Nanobody substitutions against a DUF7742 protein

The target is a DUF7742 domain-containing protein from Rhodobacterales.

Target sequence: MRPVQLADLEIAARVVAAQPAPARRAMVKLLCDQADMADIYRLGCGLAHPKFGTGTLMSAAMKHPQPVKPATSEPAFLTSLALLCAHLGGITPVDM

Starting nanobody (VHH) sequence: EVQLVESGGGLVQAGGSLGLSCSASGLTSSSHPMGWYRQAPGKQREFVARIYSSGSTIYADTVKGRFTISRDNAKNTVYLQMNSLKPEDTAVYYCSSGSKFRPYYWGQGTLVTVSS

The two are predicted to dock like this:
């Protein structure tokens, strides 16, 4: 997937926070995998992926339902942002 | 600690088929994006196929419709079925484990030669 910017993290964290707490880790993994598939697709053919976007985390997250304002509690957003950062940084053993 | 071991390479005539296997140890293949790359002599290594934990797959345009990536979770093994082989498919094929939060791992490679 393409380099992650702060705006990517905000949009993705809102989508993750909209999930029930037990499903948030799986949503983090799904968004990152979808962004990676879109990046490979774009590198191969030069076009955005029809389902997963342009290879950015934001573009993949925007393919999912967006929360309504105010979409999430501050704790749910902050928790979801921490899960995203841990996943991208390789801190959490997701595959054990 | 992580090892990826390719097997199934060999000599095949154009239009033929060949199946590659990648045995993983030190990681659970069903929990990582697993893939295949290839490198022809004098060329850069190129993407061939990837399979994700969801079972979703993606292929290089040059192999779409001819190659199929699959996974056997019980055996911790990833496969590449190659059909309608062409001389330009001649390369060393590498198994890979790619993750955004872990170093990429590579196998030693297996040689596939497609004769005309």
């Amino acid at each position: 997937m393409r380099p992650v910017q702060l705006a990517d993290l905000e949009i993705a964290a809102r989508v993750v926070a909209a999930q029930p707490a037990p499903a948030r880790r799986a949503m983090v993994k799904l968004l990152c995998d979808q962004a990676d598939m879109a990046d490979i697709y774009r590198l191969g053919c030069g076009l955005a992926h029809p389902k997963f976007g342009t290879g950015t985390l934001m573009s993949a997250a925007m393919k999912h339902p967006q929360p309504v304002k105010p979409a999430t509690s501050e704790p749910a957003f902050l928790t979801s942002l921490a899960l995203l950062c841990a996943h991208l940084g390789g801190i959490t053993p997701v595959d054990m | 600690e992580v090892q990826l071991v390719e097997s199934g390479g060999g000599l095949v005539q154009a239009g033929g088929s060949l199946g590659l296997s990648c045995s993983a140890s030190g990681l659970t293949s069903s929990s990582h994006p697993m893939g295949w790359y290839r490198q022809a002599p004098g060329k850069q290594r190129e993407f061939v196929a990837r399979i994700y934990s969801s079972g979703s797959t993606i292929y290089a345009d040059t192999v779409k419709g001819r190659f199929t990536i699959s996974r056997d979770n019980a055996k911790n093994t990833v496969y590449l079925q190659m059909n309608s082989l062409k001389p330009e498919d001649t390369a060393v094929y590498y198994c890979s484990s790619g993750s955004k939060f872990r170093p990429y791992y590579w196998g030693q490679g297996t040689l596939v030669t497609v004769s005309s």

All structures and binding effects described here are computed predictions, not experimental findings.

Step 1. The starting binder takes S to D at position 53 and K to S at position 100, numbered sequentially along the chain. Predicted affinity rises, and this variant becomes the template, the design on which further substitutions are made. In CDR3, K100 lies against target M1 and C32, whereas the smaller S100 hydrogen-bonds to the M1 backbone. Binder F101 also gains contact with M1. In CDR2, D53 only grazes target K29 and D33, so the gain may come mainly from CDR3, though neither substitution is tested alone.

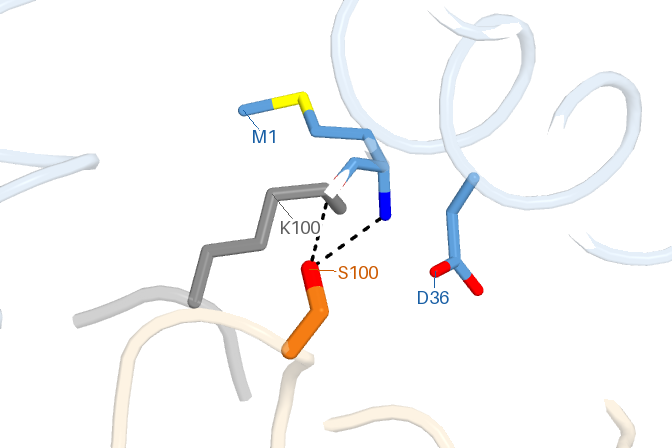
K to S at position 100 near target M1 and D36, with the old binder laid onto the new pose (old side chain gray, new one orange, target residues blue). The close-ups each come from a single predicted structure, whose polar contacts are dashed; the text counts only contacts that most of the models share.

Step 2. The substitutions are Y to F at position 52, D to L at 53, I to T at 58 and F to W at 101. The predicted loss is large, and the template stays. No reliable pose emerges, so the new contacts are unknown. One possible cost is the hydroxyl of binder Y52, a residue that hydrogen-bonds to target D36.

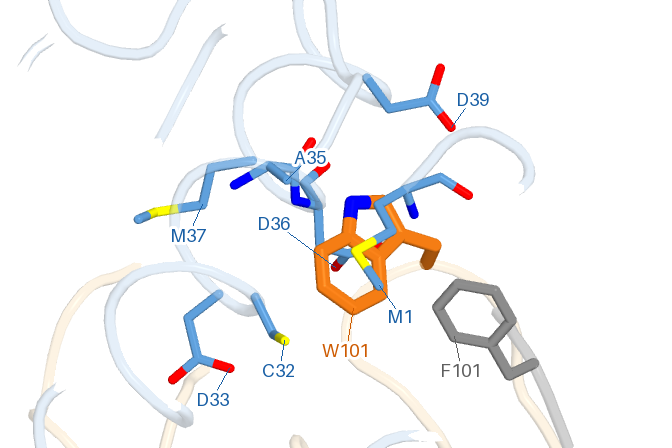
F to W at position 101, laid onto the earlier design's pose, near target M1, C32 and D36.

Step 3. R to H at position 50 is paired with F to L at 101. The variant is inferior by the score and is dropped. Binder R50 forms a salt bridge with target D36, but the shorter, mostly neutral H50 merely brushes target I40. Binder L101 keeps target L88 while losing M1 and V4. The pose shifts, and binder I58 also loses target I40.

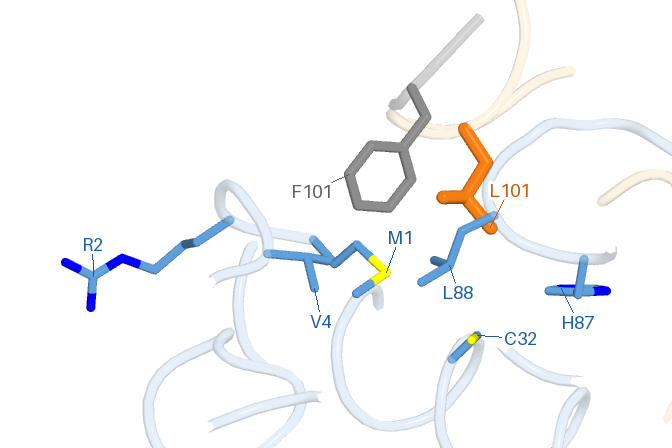
F to L at position 101, with target M1, V4, C32, H87 and L88.

Step 4. The template takes S to Y at position 29, S to D at 31, H to D at 32 and I to L at 58. Predicted affinity rises sharply, and all four are carried forward. In CDR1, Y29 rests on target G90 and hydrogen-bonds to its backbone, where serine has no lasting contact. Binder D31 adds a backbone hydrogen bond to target K29, and binder D53 now forms a salt bridge with the same lysine, suggesting that negative charge suits this patch. Binder L58 keeps target I40 and trades Y41 for M37, while binder position 32 still has no stable partner. The individual contributions cannot be separated.

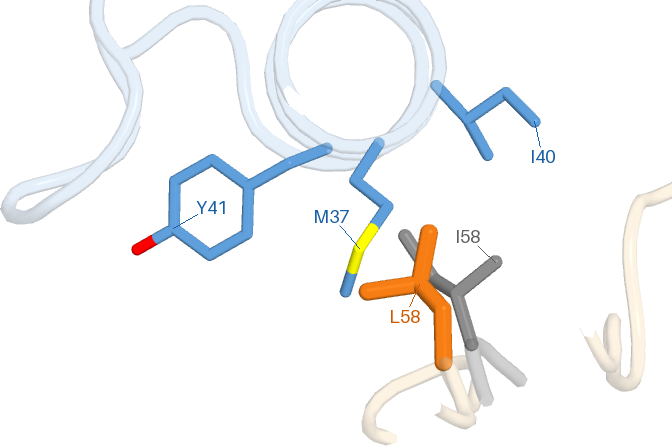
I to L at position 58, with target M37, I40 and Y41.

Step 5. S to V at position 100 comes with R to Y at 102. The pair is expected to hurt badly and is not kept. The variant cannot be placed with confidence. In the template, S100 sits against target M1 and bonds to its backbone, so a branched valine may fit poorly. Binder R102 only skims target H87 and G90, which explains little.

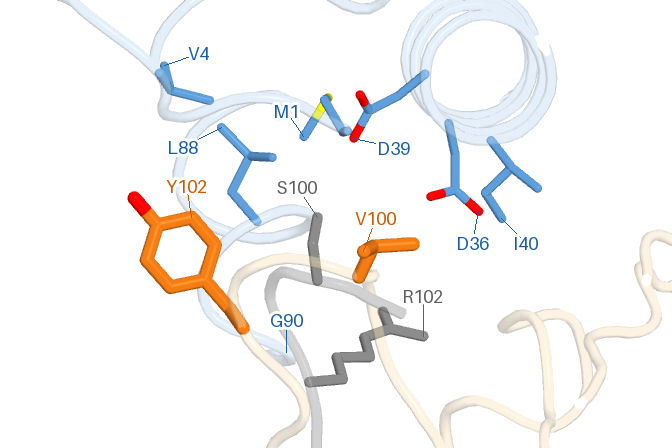
S to V at position 100 and R to Y at 102, with target residues including M1, L88 and G90.

Step 6. This step combines Y to L at position 29, D to N at 31, Y to F at 52 and F to L at 101. Predicted affinity falls steeply, leaving the template unchanged. With no dependable pose, the cause is uncertain. The substitutions remove the rings that meet target G90 and L88, a negative charge near target K29 and a hydroxyl near target D36.

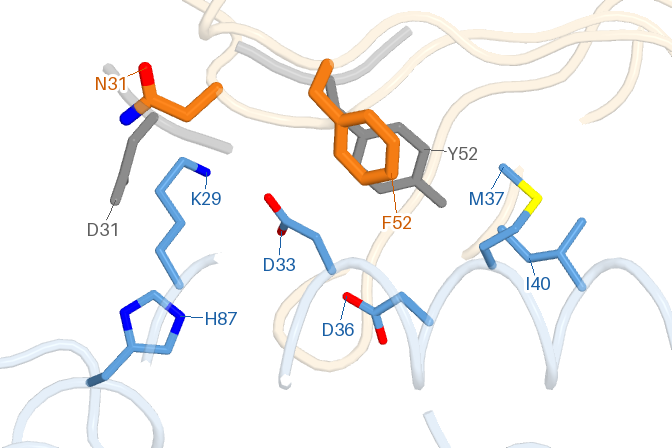
Y to F at position 52 and D to N at 31, with target K29, D33, D36 and M37.

Step 7. The substitutions are Y to M at position 29, R to G at 50, Y to F at 52 and S to R at 100. The result is far inferior by the score and is set aside. The binder adopts a different pose, in which its F52 lies against target D33, Q34, M37 and F52, and its R100 makes hydrogen bonds with target D36 and L88. These apparently do not repay the loss of the R50 salt bridge, the Y52 hydrogen bonds and the contact between binder Y29 and target G90.

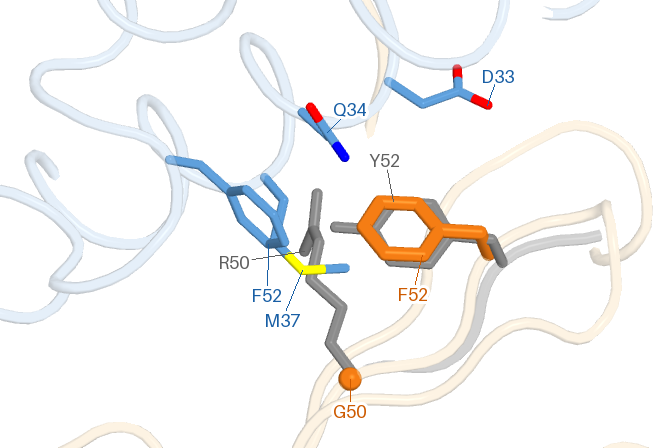
Y to F at position 52 and R to G at 50, with the old binder laid onto the new pose, near target D33, Q34, M37 and F52.

Step 8. The template takes Y to F at position 29, D to N at 31, S to R at 56 and R to Y at 102. A large predicted loss follows, and none is retained. No trustworthy pose is available to explain it. Binder F29 lacks the hydroxyl that probably bonds to target G90, and binder N31 offers no charge to complement target K29.

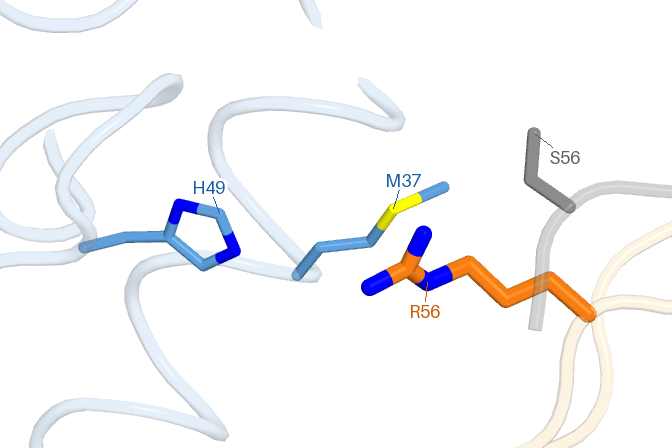
S to R at position 56, with target M37 and H49.

Step 9. Y to H at position 52 is paired with L to K at 58. Predicted affinity falls far below that of the template, which stays. The variant has no well-defined placement. Both original residues cover target M37, and binder L58 also covers target I40, so a smaller polar ring and a charged chain plausibly suit this hydrophobic surface poorly.

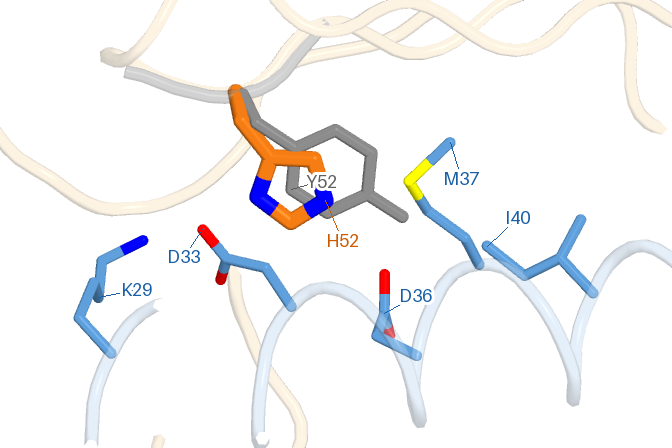
Y to H at position 52, laid onto the earlier design's pose, near target D33, D36, M37 and I40.

Step 10. This step combines D to M at position 31, D to F at 53, L to N at 58 and S to Y at 100. The set is expected to hurt severely and is discarded. The pose is again uncertain. Possible causes are the removal of both acidic groups beside target K29, a polar amide facing target M37 and I40, and added bulk beside target M1.

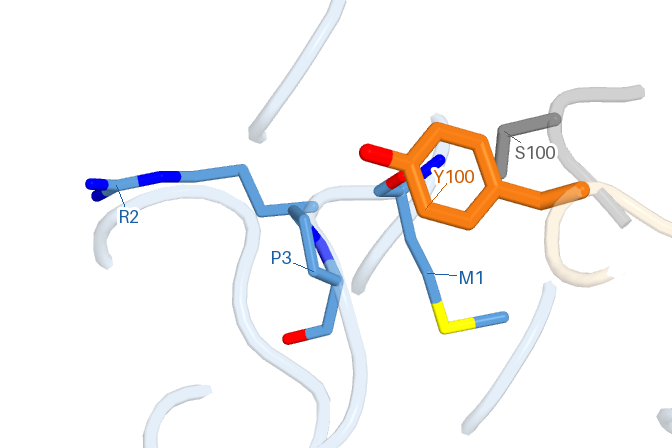
S to Y at position 100, with target M1, R2 and P3.

Step 11. S to T at position 99 comes with F to Y at 101. The variant is superior by the score and becomes the template. Binder Y101 keeps the ring's contacts with target M1, C32, H87 and L88 and adds a hydrogen bond to H87. Binder S100 stops packing against target M1 but still bonds to its backbone. Since position 99 has no lasting target contact before or after, the new hydroxyl is a plausible source of the gain, although an effect of threonine on the loop cannot be excluded.

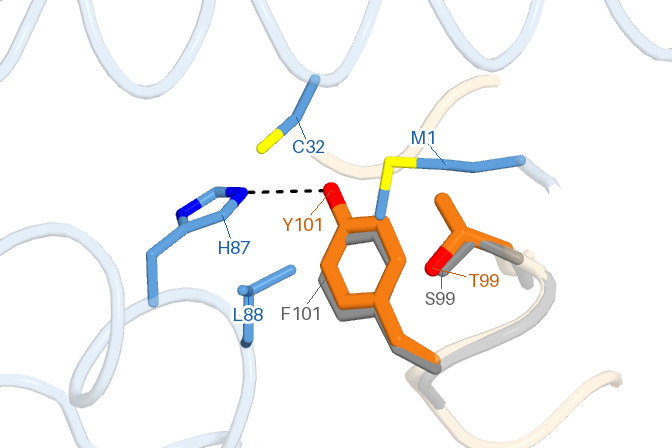
F to Y at position 101 and S to T at 99, with target M1, C32, H87 and L88.

Step 12. The substitutions are Y to Q at position 52 and S to M at 56. They bring a predicted loss and are not kept. Binder Q52 still touches target D33 and M37 but lacks tyrosine's hydrogen bonds to D36 and the M37 backbone. Binder M56 reaches further than serine, meeting target D33, M37 and F52, yet this extra packing does not seem to compensate.

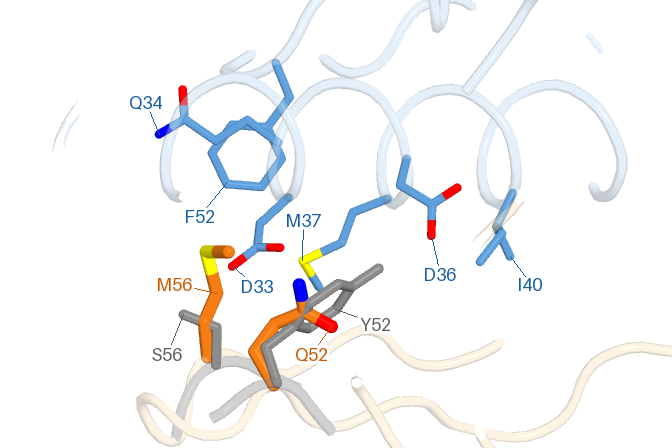
Y to Q at position 52 and S to M at 56, with target D33, D36, M37 and F52.

Step 13. The template takes Y to L at position 29, D to W at 31, T to W at 57 and Y to H at 101. Predicted affinity falls, so the template stands. Binder L29 loses target G90, and binder H101 keeps the hydrogen bond to target H87 but loses M1 and C32. These losses appear to outweigh new contacts from binder W31 to target H87 and from binder R102 to the target G90 backbone. Binder W57, like threonine, only grazes target M37.

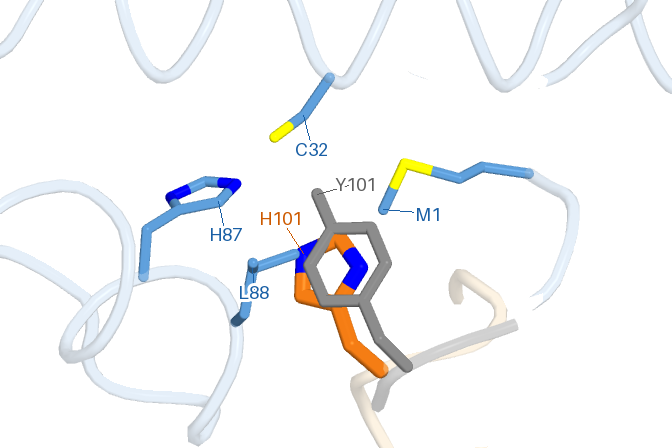
Y to H at position 101, with target M1, C32, H87 and L88.

Step 14. T to I at position 57 is paired with Y to L at 101. The variant is far inferior by the score and is dropped. Binder position 57 stays marginal against target M37. Binder L101 retains target M1 and L88 but loses C32 and H87, including the hydrogen bond. This suggests that the site needs the reach of a flat ring as well as hydrophobicity, though I57 may share the cost.

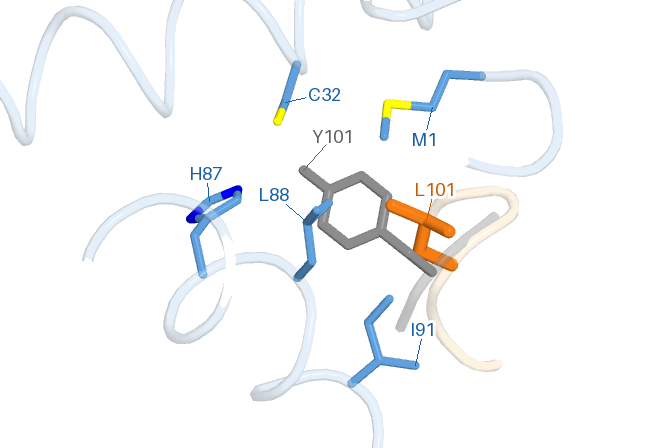
Y to L at position 101, with target M1, C32, H87, L88 and I91.

Step 15. T to I at position 28 comes with Y to E at 104. Predicted affinity is essentially unchanged, and the template is retained. Neither binder position holds a steady target contact before or after, which probably explains why such different chemistry is tolerated.

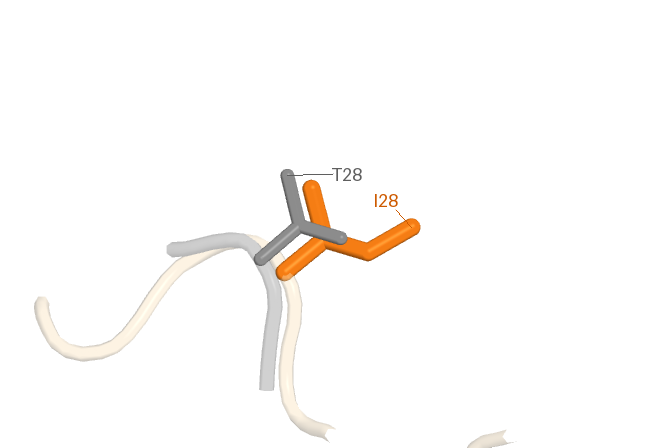
T to I at position 28, with no target residue close enough to be drawn.

Step 16. This step combines Y to L at position 52, D to E at 53, Y to H at 101 and R to W at 102. The predicted loss is large, and nothing is carried forward. No reliable pose is found. In the template, all four residues make polar contacts: Y52 with target D36 and M37, D53 with target K29, and Y101 and R102 with target H87. Disturbing any of them could contribute.

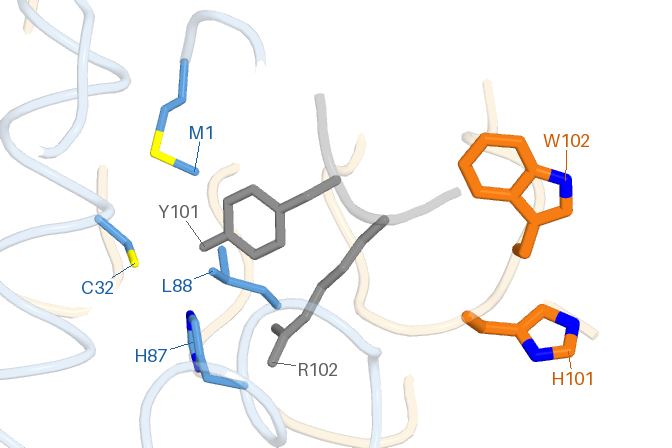
Y to H at position 101 and R to W at 102, laid onto the earlier design's pose, near target M1, C32, H87 and L88.

Step 17. The substitutions are D to S at position 31 and Y to F at 101, both returns to starting residues. They are expected to hurt, and the template stays. Binder S31 keeps the backbone hydrogen bond to target K29 but no longer packs against it. Binder F101 loses target C32 and the hydrogen bond to H87. Binder S100 regains packing on target M1 and binder R102 bonds to the H87 backbone, apparently without making up the difference.

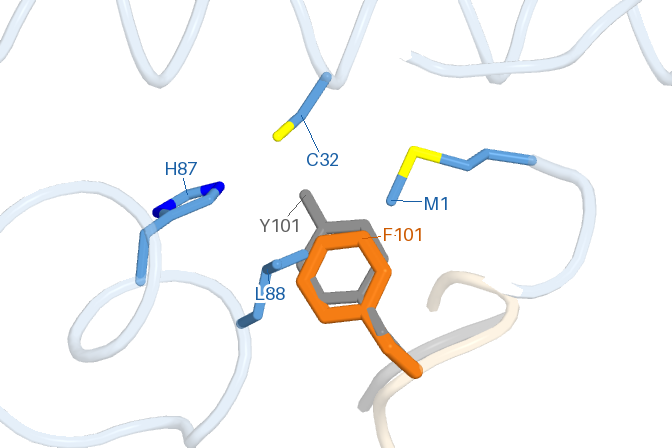
Y to F at position 101, with target M1, C32, H87 and L88.

The best design overall is the template from step 11, which carries the substitutions of steps 1, 4 and 11. Its predicted affinity is far above that of the start, and its interface is modelled with confidence.

Final sequence: EVQLVESGGGLVQAGGSLGLSCSASGLTYSDDPMGWYRQAPGKQREFVARIYDSGSTLYADTVKGRFTISRDNAKNTVYLQMNSLKPEDTAVYYCSSGTSYRPYYWGQGTLVTVSS

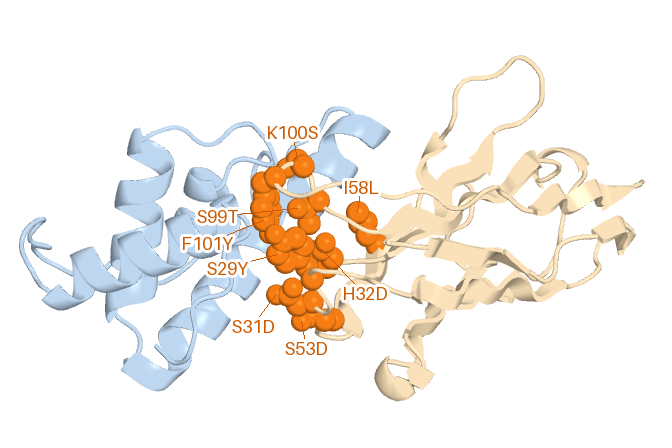
The whole final complex, with the target pale blue, the binder pale orange and side chains that differ from the start as orange spheres.

Against this target, the predictions favor a binder that covers the helical surface from K29 to I40 and also reaches M1 and the stretch from H87 to G90. Target D36 is best served by a salt bridge from binder R50 and a hydrogen bond from binder Y52. Target I40 takes hydrophobic cover from binder F47 and L58, the latter extending to M37, while target K29 favors the acidic binder residues D31 and D53. Binder Y101 offers a ring to target M1, C32, H87 and L88 and bonds to H87, as does binder R102. A small polar S100 and an aromatic Y29 on the binder engage the target backbone at M1 and G90, respectively.

The predictions disfavor variants that replace binder R50 or Y52, put leucine at 101, or place polar or charged residues at 58 or larger ones at 100. Changes away from the interface, at 28 and 104, offer no predicted gain. Because every step changes several residues together, these single-position preferences remain inferences.